Interviewer: The target is a DUF58 domain-containing protein from Clostridia.

Target sequence: MKEKVFDENFYRKLESISIKARMTLTDGAAGGRKSKAKGSSVEFSDFREYTPGDDFRRIDWNAYGRFDKLFLRLFMEEREALLNIFCDCSKSMDFGEKSKAAMALRITGILTYLALNNLDRVCLNRLQEGTVVTSSSYMGKSSFQKALQFLESGSFMGNTNLAESIKRKELKSRGISVVISDFFTTGSIDEVIKYLAFKKQQIILIQVLCEDELDPRLGGQVRLVDSETEAEMNLTITPKLLKAYEAKLRGLQTGIKASAKKYGGVFFHISSSDSLEKIVFEDFAREGLL

Starting minibinder: SDLSPAEARFWATFIAQLFVNGSSTKPPEEADRENREVMSGLDPDDKEQLRKIVAKVRSVSKPTAEDEEAIRRILAQLQ

Structure prediction before any mutation:
Amino acid sequence: MKEKVFDENFYRKLESISIKARMTLTDGAAGGRKSKAKGSSVEFSDFREYTPGDDFRRIDWNAYGRFDKLFLRLFMEEREALLNIFCDCSKSMDFGEKSKAAMALRITGILTYLALNNLDRVCLNRLQEGTVVTSSSYMGKSSFQKALQFLESGSFMGNTNLAESIKRKELKSRGISVVISDFFTTGSIDEVIKYLAFKKQQIILIQVLCEDELDPRLGGQVRLVDSETEAEMNLTITPKLLKAYEAKLRGLQTGIKASAKKYGGVFFHISSSDSLEKIVFEDFAREGLL
Amino acid sequence: SDLSPAEARFWATFIAQLFVNGSSTKPPEEADRENREVMSGLDPDDKEQLRKIVAKVRSVSKPTAEDEEAIRRILAQLQ
């Protein structure tokens, strides 16, 4: 990977995002007017929003993937690693100047920072070649730099089988599992979702794509030479091929989203060229992660 | 020949999507129906380009038995 992922610009944006996230929550996103800062403490005020007679079974937990409510659950349970972030570290992620790999690591860093500020436990998992490399369980703001060092110590290489890699992770307690990938890998995404659901995880799937994958351009003619046979292939991206490509991409995204929703999870995609602010305050907020 | 990074990504992603949709989130018969609908919109020249790319991917990868079945089904749909 050619670019520095966690540079001074990243830290500057992270601090700005953290401050603005607190302001958004105190303004009461979606119209609530709470003065309590997000994640500053787990107070009885969160429980006071339930009027007498409220039935927890009537709350649609599938639509209620709000990030601040995860902190409430963590306070009431044992302090195991309750947030697992699975980062696809395959070669397909390390692509382009605004690479998917860099964005995947930055999103992981943001989620880790926000979770550690809420006294959550975080475990990071690099996925590669059907295996998993798992970090220590991090807690508290002082462990953030160790978490970033773990992310920087990996490389993006090889193929991935998300199901094989994730199933090697022993998930002993309820929690939240975030999977960050382009989802163009081998193996069954349904197996990933079913495994995480079986392990009582709240499932969050984030697809990271680059602009050329989201909005391919009609290209000029390209020749490929097969190095073994010396045969040539002349290739052109036509409007009909582009339409077919877009139909397949949308079908994949629709399929993953439907599969995740069946188990109360969420799926969305982002561009590796998006600003971190847009991702946090539009995509994460819309999906209830903020 | 010089394949731009963007062009390489398009073809790699398109082929991966054909395999992923056929094997990852849908029953096989639904995935096959979707692929047939997508392929039916292509001209013979487009189908030939896809056949060549699928053959190339097959030759440089180590497909599993499930991948080989998916490849066979995709190639049949490109006839």

All structures and binding effects here are computed predictions, not measurements.

Does L18Y leave binding unchanged?

Designer: No, predicted binding goes down. In the starting design, Leu18 on the binder's first helix rests against the target's Lys248. The mutant cannot be placed reliably, so the tyrosine's contacts are unknown, though its ring may be too bulky here. The starting design remains the parent.

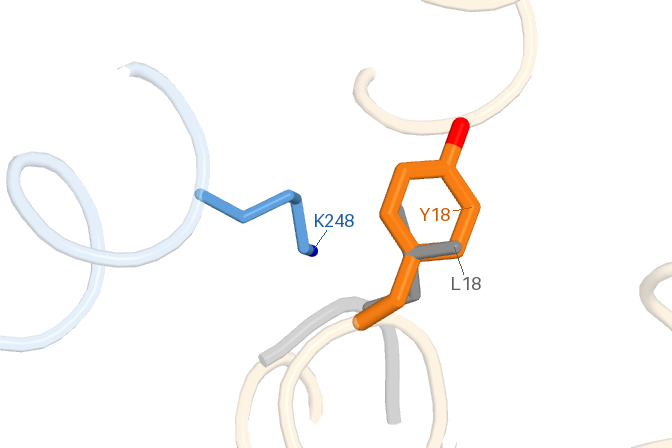
L18Y beside target Lys248, with the old side chain in gray, the new one in orange and target residues in blue. Here and below, any dashes link polar atoms that lie close in one sampled model; the text follows the consensus of the predictions, so the two can differ.

Interviewer: Claim: the K52L mutant is a better binder than the parent. Agree or disagree?

Designer: Disagree; it is predicted to be about equal. Lys52, on the binder's third helix, only grazes the target's Met233, so there is probably little to lose. The mutant's placement is too uncertain to show whether leucine finds a partner, and lysine stays.

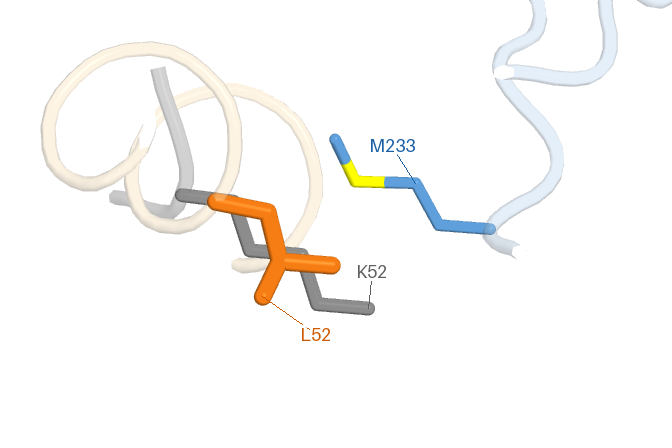
K52L beside target Met233.

Interviewer: Would you expect R9L+N35F to destabilise the complex?

Designer: Yes, the complex is predicted to be less stable. Arg9 on the binder's first helix lies against the target's Phe95 and forms a salt bridge with its Glu213, despite the like charge of target Lys100 nearby. Asn35 on the binder's second helix hydrogen-bonds to target Lys248. There is no dependable model of the mutant complex, but neither hydrophobic replacement could make those polar bonds. Either loss might be responsible, and both changes are dropped.

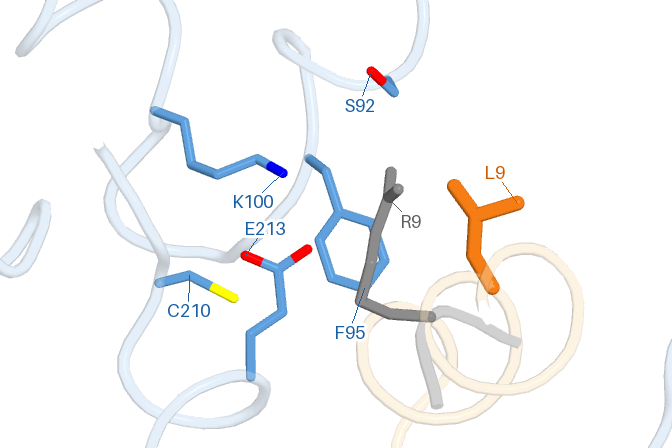
R9L with target Phe95, Lys100 and Glu213.

Interviewer: How does R9I alter the way the binder recognises the target?

Designer: Predicted recognition worsens, this time with binder Asn35 intact. Where the isoleucine sits is unclear, but like leucine it cannot pair with the target's Glu213. Both mutants fit the inference that this salt bridge is worth more than extra hydrophobic surface near target Phe95. The parent keeps Arg9.

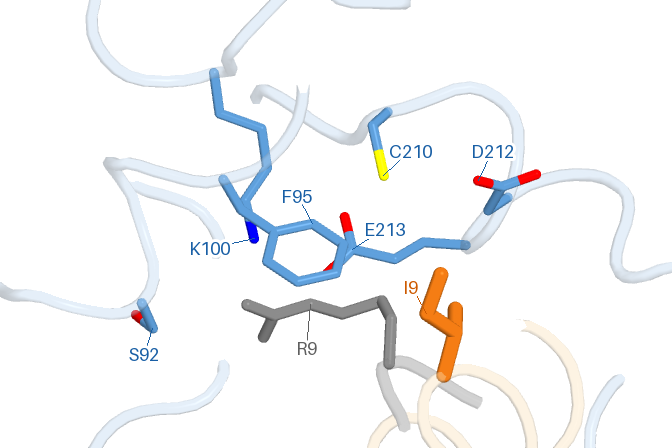
R9I laid onto the parent's pose, with target Phe95, Lys100, Asp212 and Glu213.

Interviewer: Predict the outcome of F14R on complex formation.

Designer: Complex formation is predicted to be strongly favoured. Phe14 on the binder's first helix lies against the target's Ala244 and Tyr245. Arginine engages a different set of target residues, forming salt bridges with Asp182 and Glu213, hydrogen-bonding to Ser92 and leaning on Phe184. Pairing with two carboxylates plausibly outweighs repulsion from target Lys100.

The binder also shifts. Its Ala8 now meets target Val222, and its Trp11 meets target Asp212 and Glu213. Meanwhile its Arg9 leaves target Phe95, and its Phe10 leaves target Pro216 and Tyr245. The F14R mutant becomes the parent.

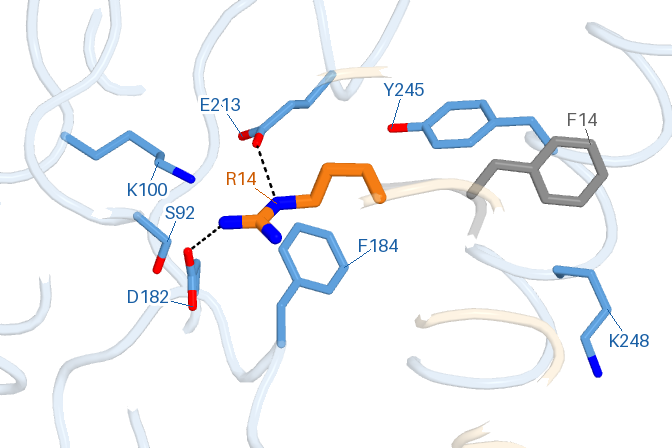
F14R with target Ser92, Lys100, Asp182, Phe184, Glu213 and Tyr245.

Interviewer: Does F19N give the target a stronger partner than the parent?

Designer: No, a far weaker one by prediction. Phe19 on the binder's first helix sits against the target's Lys248, whose long hydrocarbon stem can support an aromatic ring. A short, polar asparagine probably gives up that packing, although the mutant has no trustworthy pose to confirm it. Phenylalanine stays.

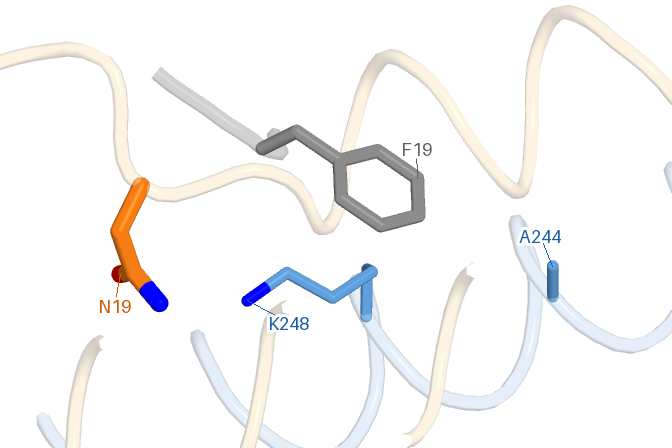
F19N laid onto the parent's pose, with target Ala244 and Lys248.

Interviewer: Does L18A leave binding unchanged?

Designer: No, predicted binding goes up. In the shifted pose, the binder's Leu18 is surrounded by the target's Phe184, Tyr245, Lys248, Leu249 and Leu252. Alanine keeps only Tyr245, but binder Gln17 gains contact with target Phe184, and binder Phe19 with target Ala244. Binder Ser1 also gains a hydrogen bond to the backbone of target Gln221, while binder Ser24 loses its backbone bond to target Ile189.

My inference is that a small side chain lets the helix settle better, which also fits the poorer result with tyrosine. L18A joins F14R in the parent.

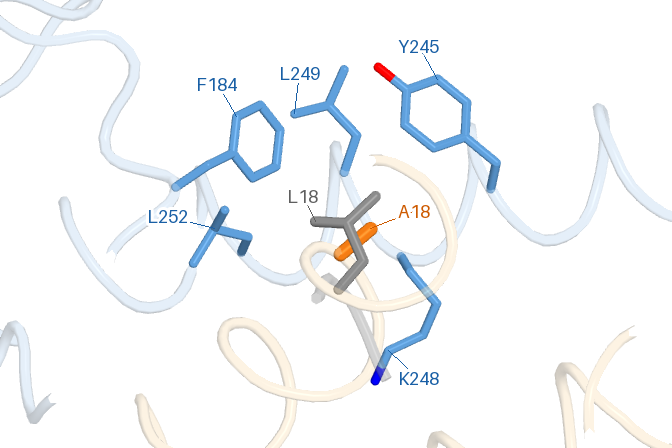
L18A with target Phe184, Tyr245, Lys248, Leu249 and Leu252.

Interviewer: Claim: the R14Y mutant is a better binder than the parent. Agree or disagree?

Designer: Disagree; it is predicted to bind far worse. Tyrosine fits against the target's Phe184, Glu213 and Tyr245, and even hydrogen-bonds to Tyr245. But the salt bridges to target Asp182 and Glu213 vanish, along with the bond to target Ser92, and binder Trp11 loses touch with Glu213. With both phenylalanine and tyrosine far behind arginine, this site appears to need positive charge. The parent keeps Arg14.

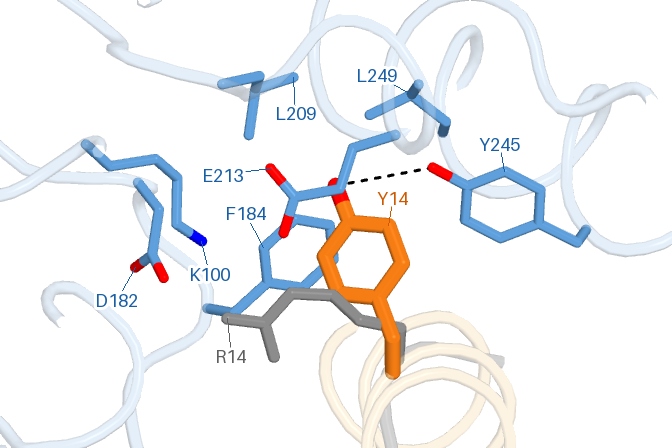
R14Y with target Asp182, Phe184, Glu213 and Tyr245.

Interviewer: Would you expect L42E+K52D to destabilise the complex?

Designer: Yes, predicted stability falls sharply. Leu42, in the loop between the binder's second and third helices, contacts the target's Lys240 and Ala244, while glutamate keeps only Lys240. Binder Lys52 now rests on target Met233, but aspartate finds no lasting partner. Binder Asp46 also loses its hydrogen bond and packing with target Thr238, and binder Ser1 loses its bond, although binder Ile15 gains target Ile237.

Adding carboxylates beside largely nonpolar surface may be costly, but I cannot assign the damage to either change alone. Neither is kept.

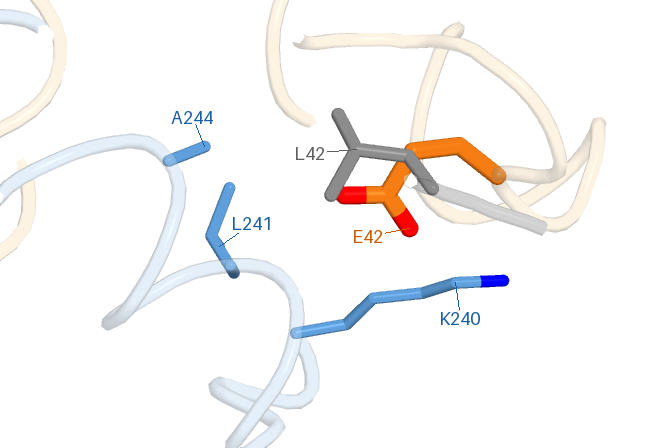
L42E with target Lys240, Leu241 and Ala244.

Interviewer: How does W11R alter recognition of the target?

Designer: Predicted recognition is essentially unchanged. Trp11 on the binder's first helix spreads over the target's Asp212, Glu213, Pro216, Leu218 and Tyr245. Arginine runs along target Pro216, Ile237 and Leu242, and hydrogen-bonds to the backbone of Leu218, while the bond from binder Ser1 is lost. One set of contacts seems to compensate for the other, and tryptophan stays.

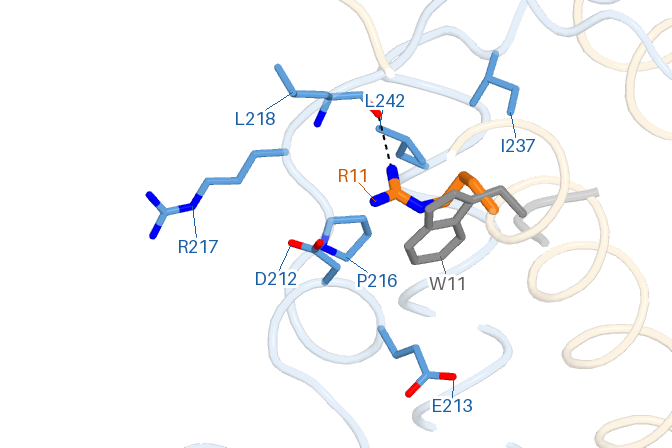
W11R with target Asp212, Glu213, Pro216, Leu218, Ile237 and Leu242.

Interviewer: Predict the outcome of S1G on complex formation.

Designer: It is predicted to leave complex formation about the same. Ser1, at the binder's N-terminus, touches the target's Gln221 and bonds to its backbone, whereas glycine merely brushes target Gly219 and Gln221. A hydrogen bond at a flexible chain end probably contributes little. The parent is retained.

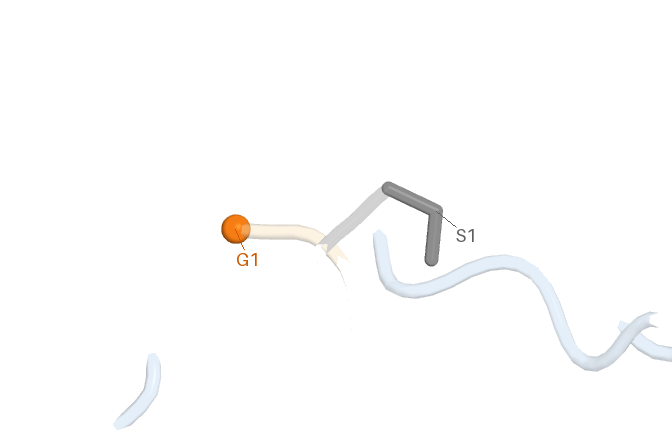
S1G with the old binder laid onto the new pose and no target residue close enough to be drawn.

Interviewer: Does F10I+A12S give the target a stronger partner?

Designer: No, the prediction is an equivalent one. Both positions are on the binder's first helix. Phe10 contacts the target's Phe95 and Glu213, and isoleucine keeps Phe95, which may be enough. Position 12 only skims target Leu224 and Leu235, whether alanine or serine.

Binder Arg14 loses its salt bridge to target Asp182, but gains packing and a backbone hydrogen bond with target Ser92, perhaps an even trade. Neither change is carried forward.

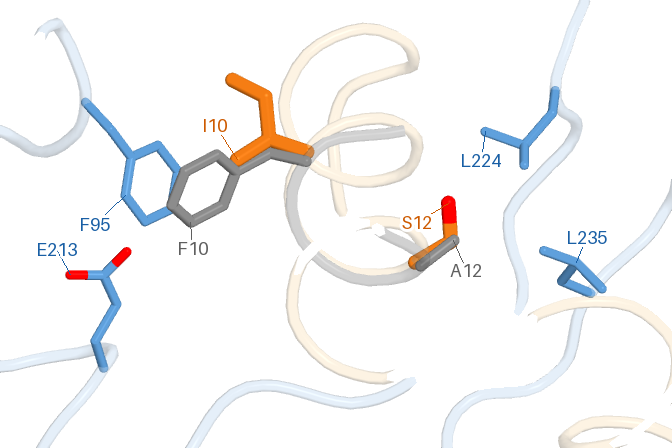
F10I+A12S with target Phe95, Glu213, Leu224 and Leu235.

Interviewer: Does L42W leave binding unchanged?

Designer: Yes, predicted binding is about unchanged. The binder's loop residue keeps target Ala244 and exchanges target Lys240 for Leu241. Binder Asp46 swaps its hydrogen bond to target Thr238 for a salt bridge with Lys240. Binder Ile15 gains target Ile237, while binder Val38 loses target Lys248 and the Ser1 bond goes. The loop seems to tolerate a larger hydrophobic residue without profiting from it, so leucine stays.

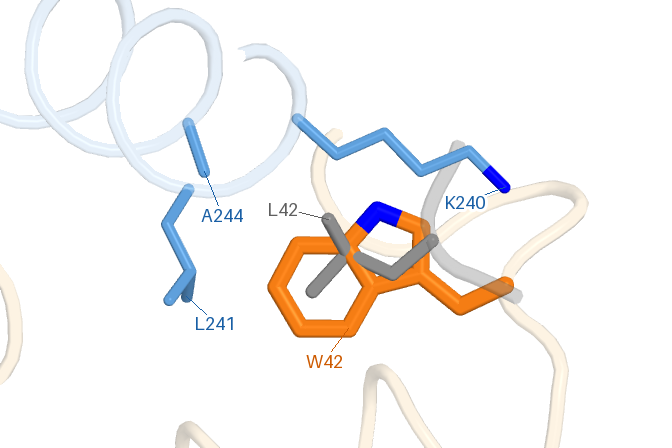
L42W with target Lys240, Leu241 and Ala244.

Interviewer: Claim: the T64S mutant is a better binder than the parent. Agree or disagree?

Designer: Disagree; modelled binding is about equal. Thr64, in the loop before the binder's fourth helix, has only glancing contact with the target's Asn161 and Gly187. Serine still skims Gly187, and the binder's Ser1 bond drops out again. The missing methyl group apparently matters little at this edge, and the parent stands.

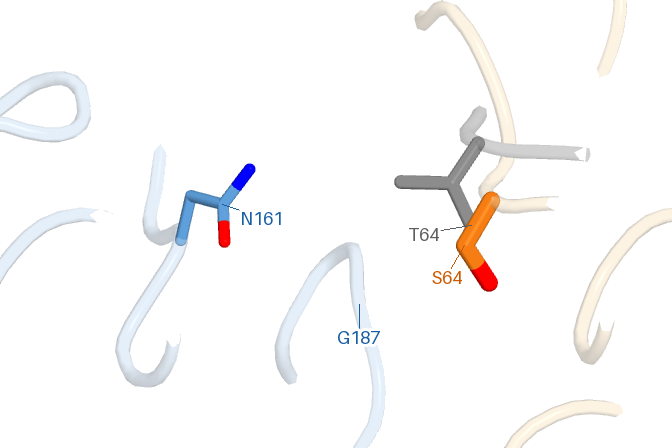
T64S with target Asn161 and Gly187.

Interviewer: Would you expect S23F to destabilise the complex?

Designer: No, stability is expected to stay about the same. Ser23, late in the binder's first helix, scarcely reaches the target's Lys248, and phenylalanine makes no consistent contact. Binder Ser24 gains target Ser188, while the binder loses its Ser1 bond and the contacts of its Phe19 with target Ala244 and its Lys52 with target Met233. A ring with nothing to rest on presumably adds little, so serine stays.

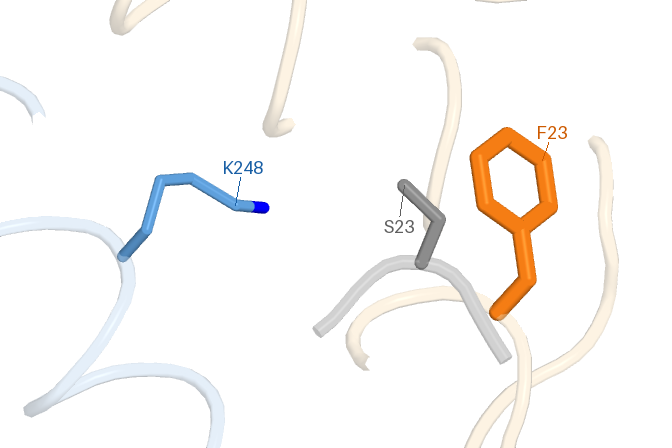
S23F beside target Lys248.

Interviewer: How does K56F+V57Y alter recognition of the target?

Designer: Predicted recognition improves. Lys56 on the binder's third helix forms a salt bridge with the target's Asp226 and touches its Met233. Phenylalanine gives up the bridge but covers both Leu224 and Met233, a hydrophobic target patch suited to a ring. Binder Val57 has no stable contact, and tyrosine just reaches target Thr186.

Binder Phe10, Ile15 and Thr64 gain packing with target Ser92, Ile237 and Gly187 respectively, while binder Lys52 leaves Met233 and the Ser1 bond is lost. The hydrophobic patch is a plausible explanation, but neither change appears alone, so neither can take the credit. Both are kept.

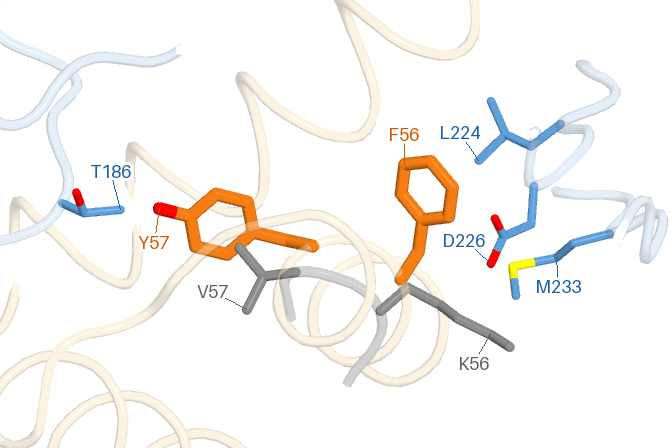
K56F+V57Y with target Thr186, Leu224, Asp226 and Met233.

Interviewer: Which design is best overall?

Designer: The one carrying F14R+L18A+K56F+V57Y. It is predicted to bind far better than the start, with a confidently modelled interface.

Final sequence: SDLSPAEARFWATRIAQAFVNGSSTKPPEEADRENREVMSGLDPDDKEQLRKIVAFYRSVSKPTAEDEEAIRRILAQLQ

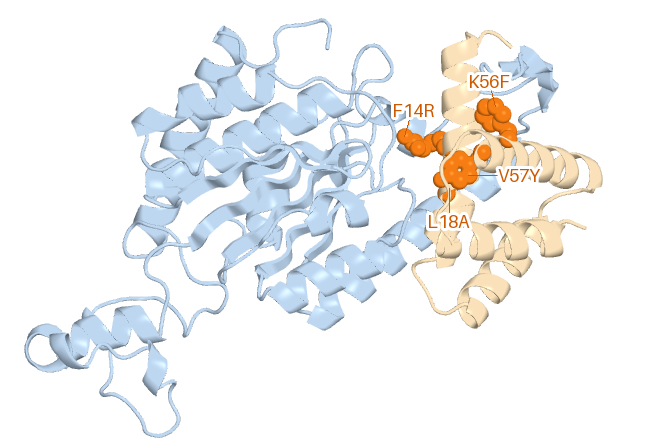
The final complex, with the target in pale blue, the binder in pale orange and side chains that differ from the start as orange spheres.

Interviewer: What does this target want from a binder?

Designer: Above all, the predictions favour arginine at binder position 14, reaching the target's Asp182, Glu213 and Ser92. On the same helix they favour a small residue at 18 against target Tyr245, and phenylalanine at 19 against target Ala244 and Lys248. Position 11 accepts tryptophan or arginine.

Further along, they favour a hydrophobic residue at 42 beside target Ala244, and the binder's Phe56 and Tyr57 as a pair, with Phe56 on target Leu224 and Met233. The changes at peripheral positions 1, 23 and 64 make little difference.

They argue against aromatic residues at 14, bulk at 18, asparagine at 19, and acidic residues at 42 and 52 together. Hydrophobic replacements for binder Arg9 are also disfavoured, at least in the starting pose.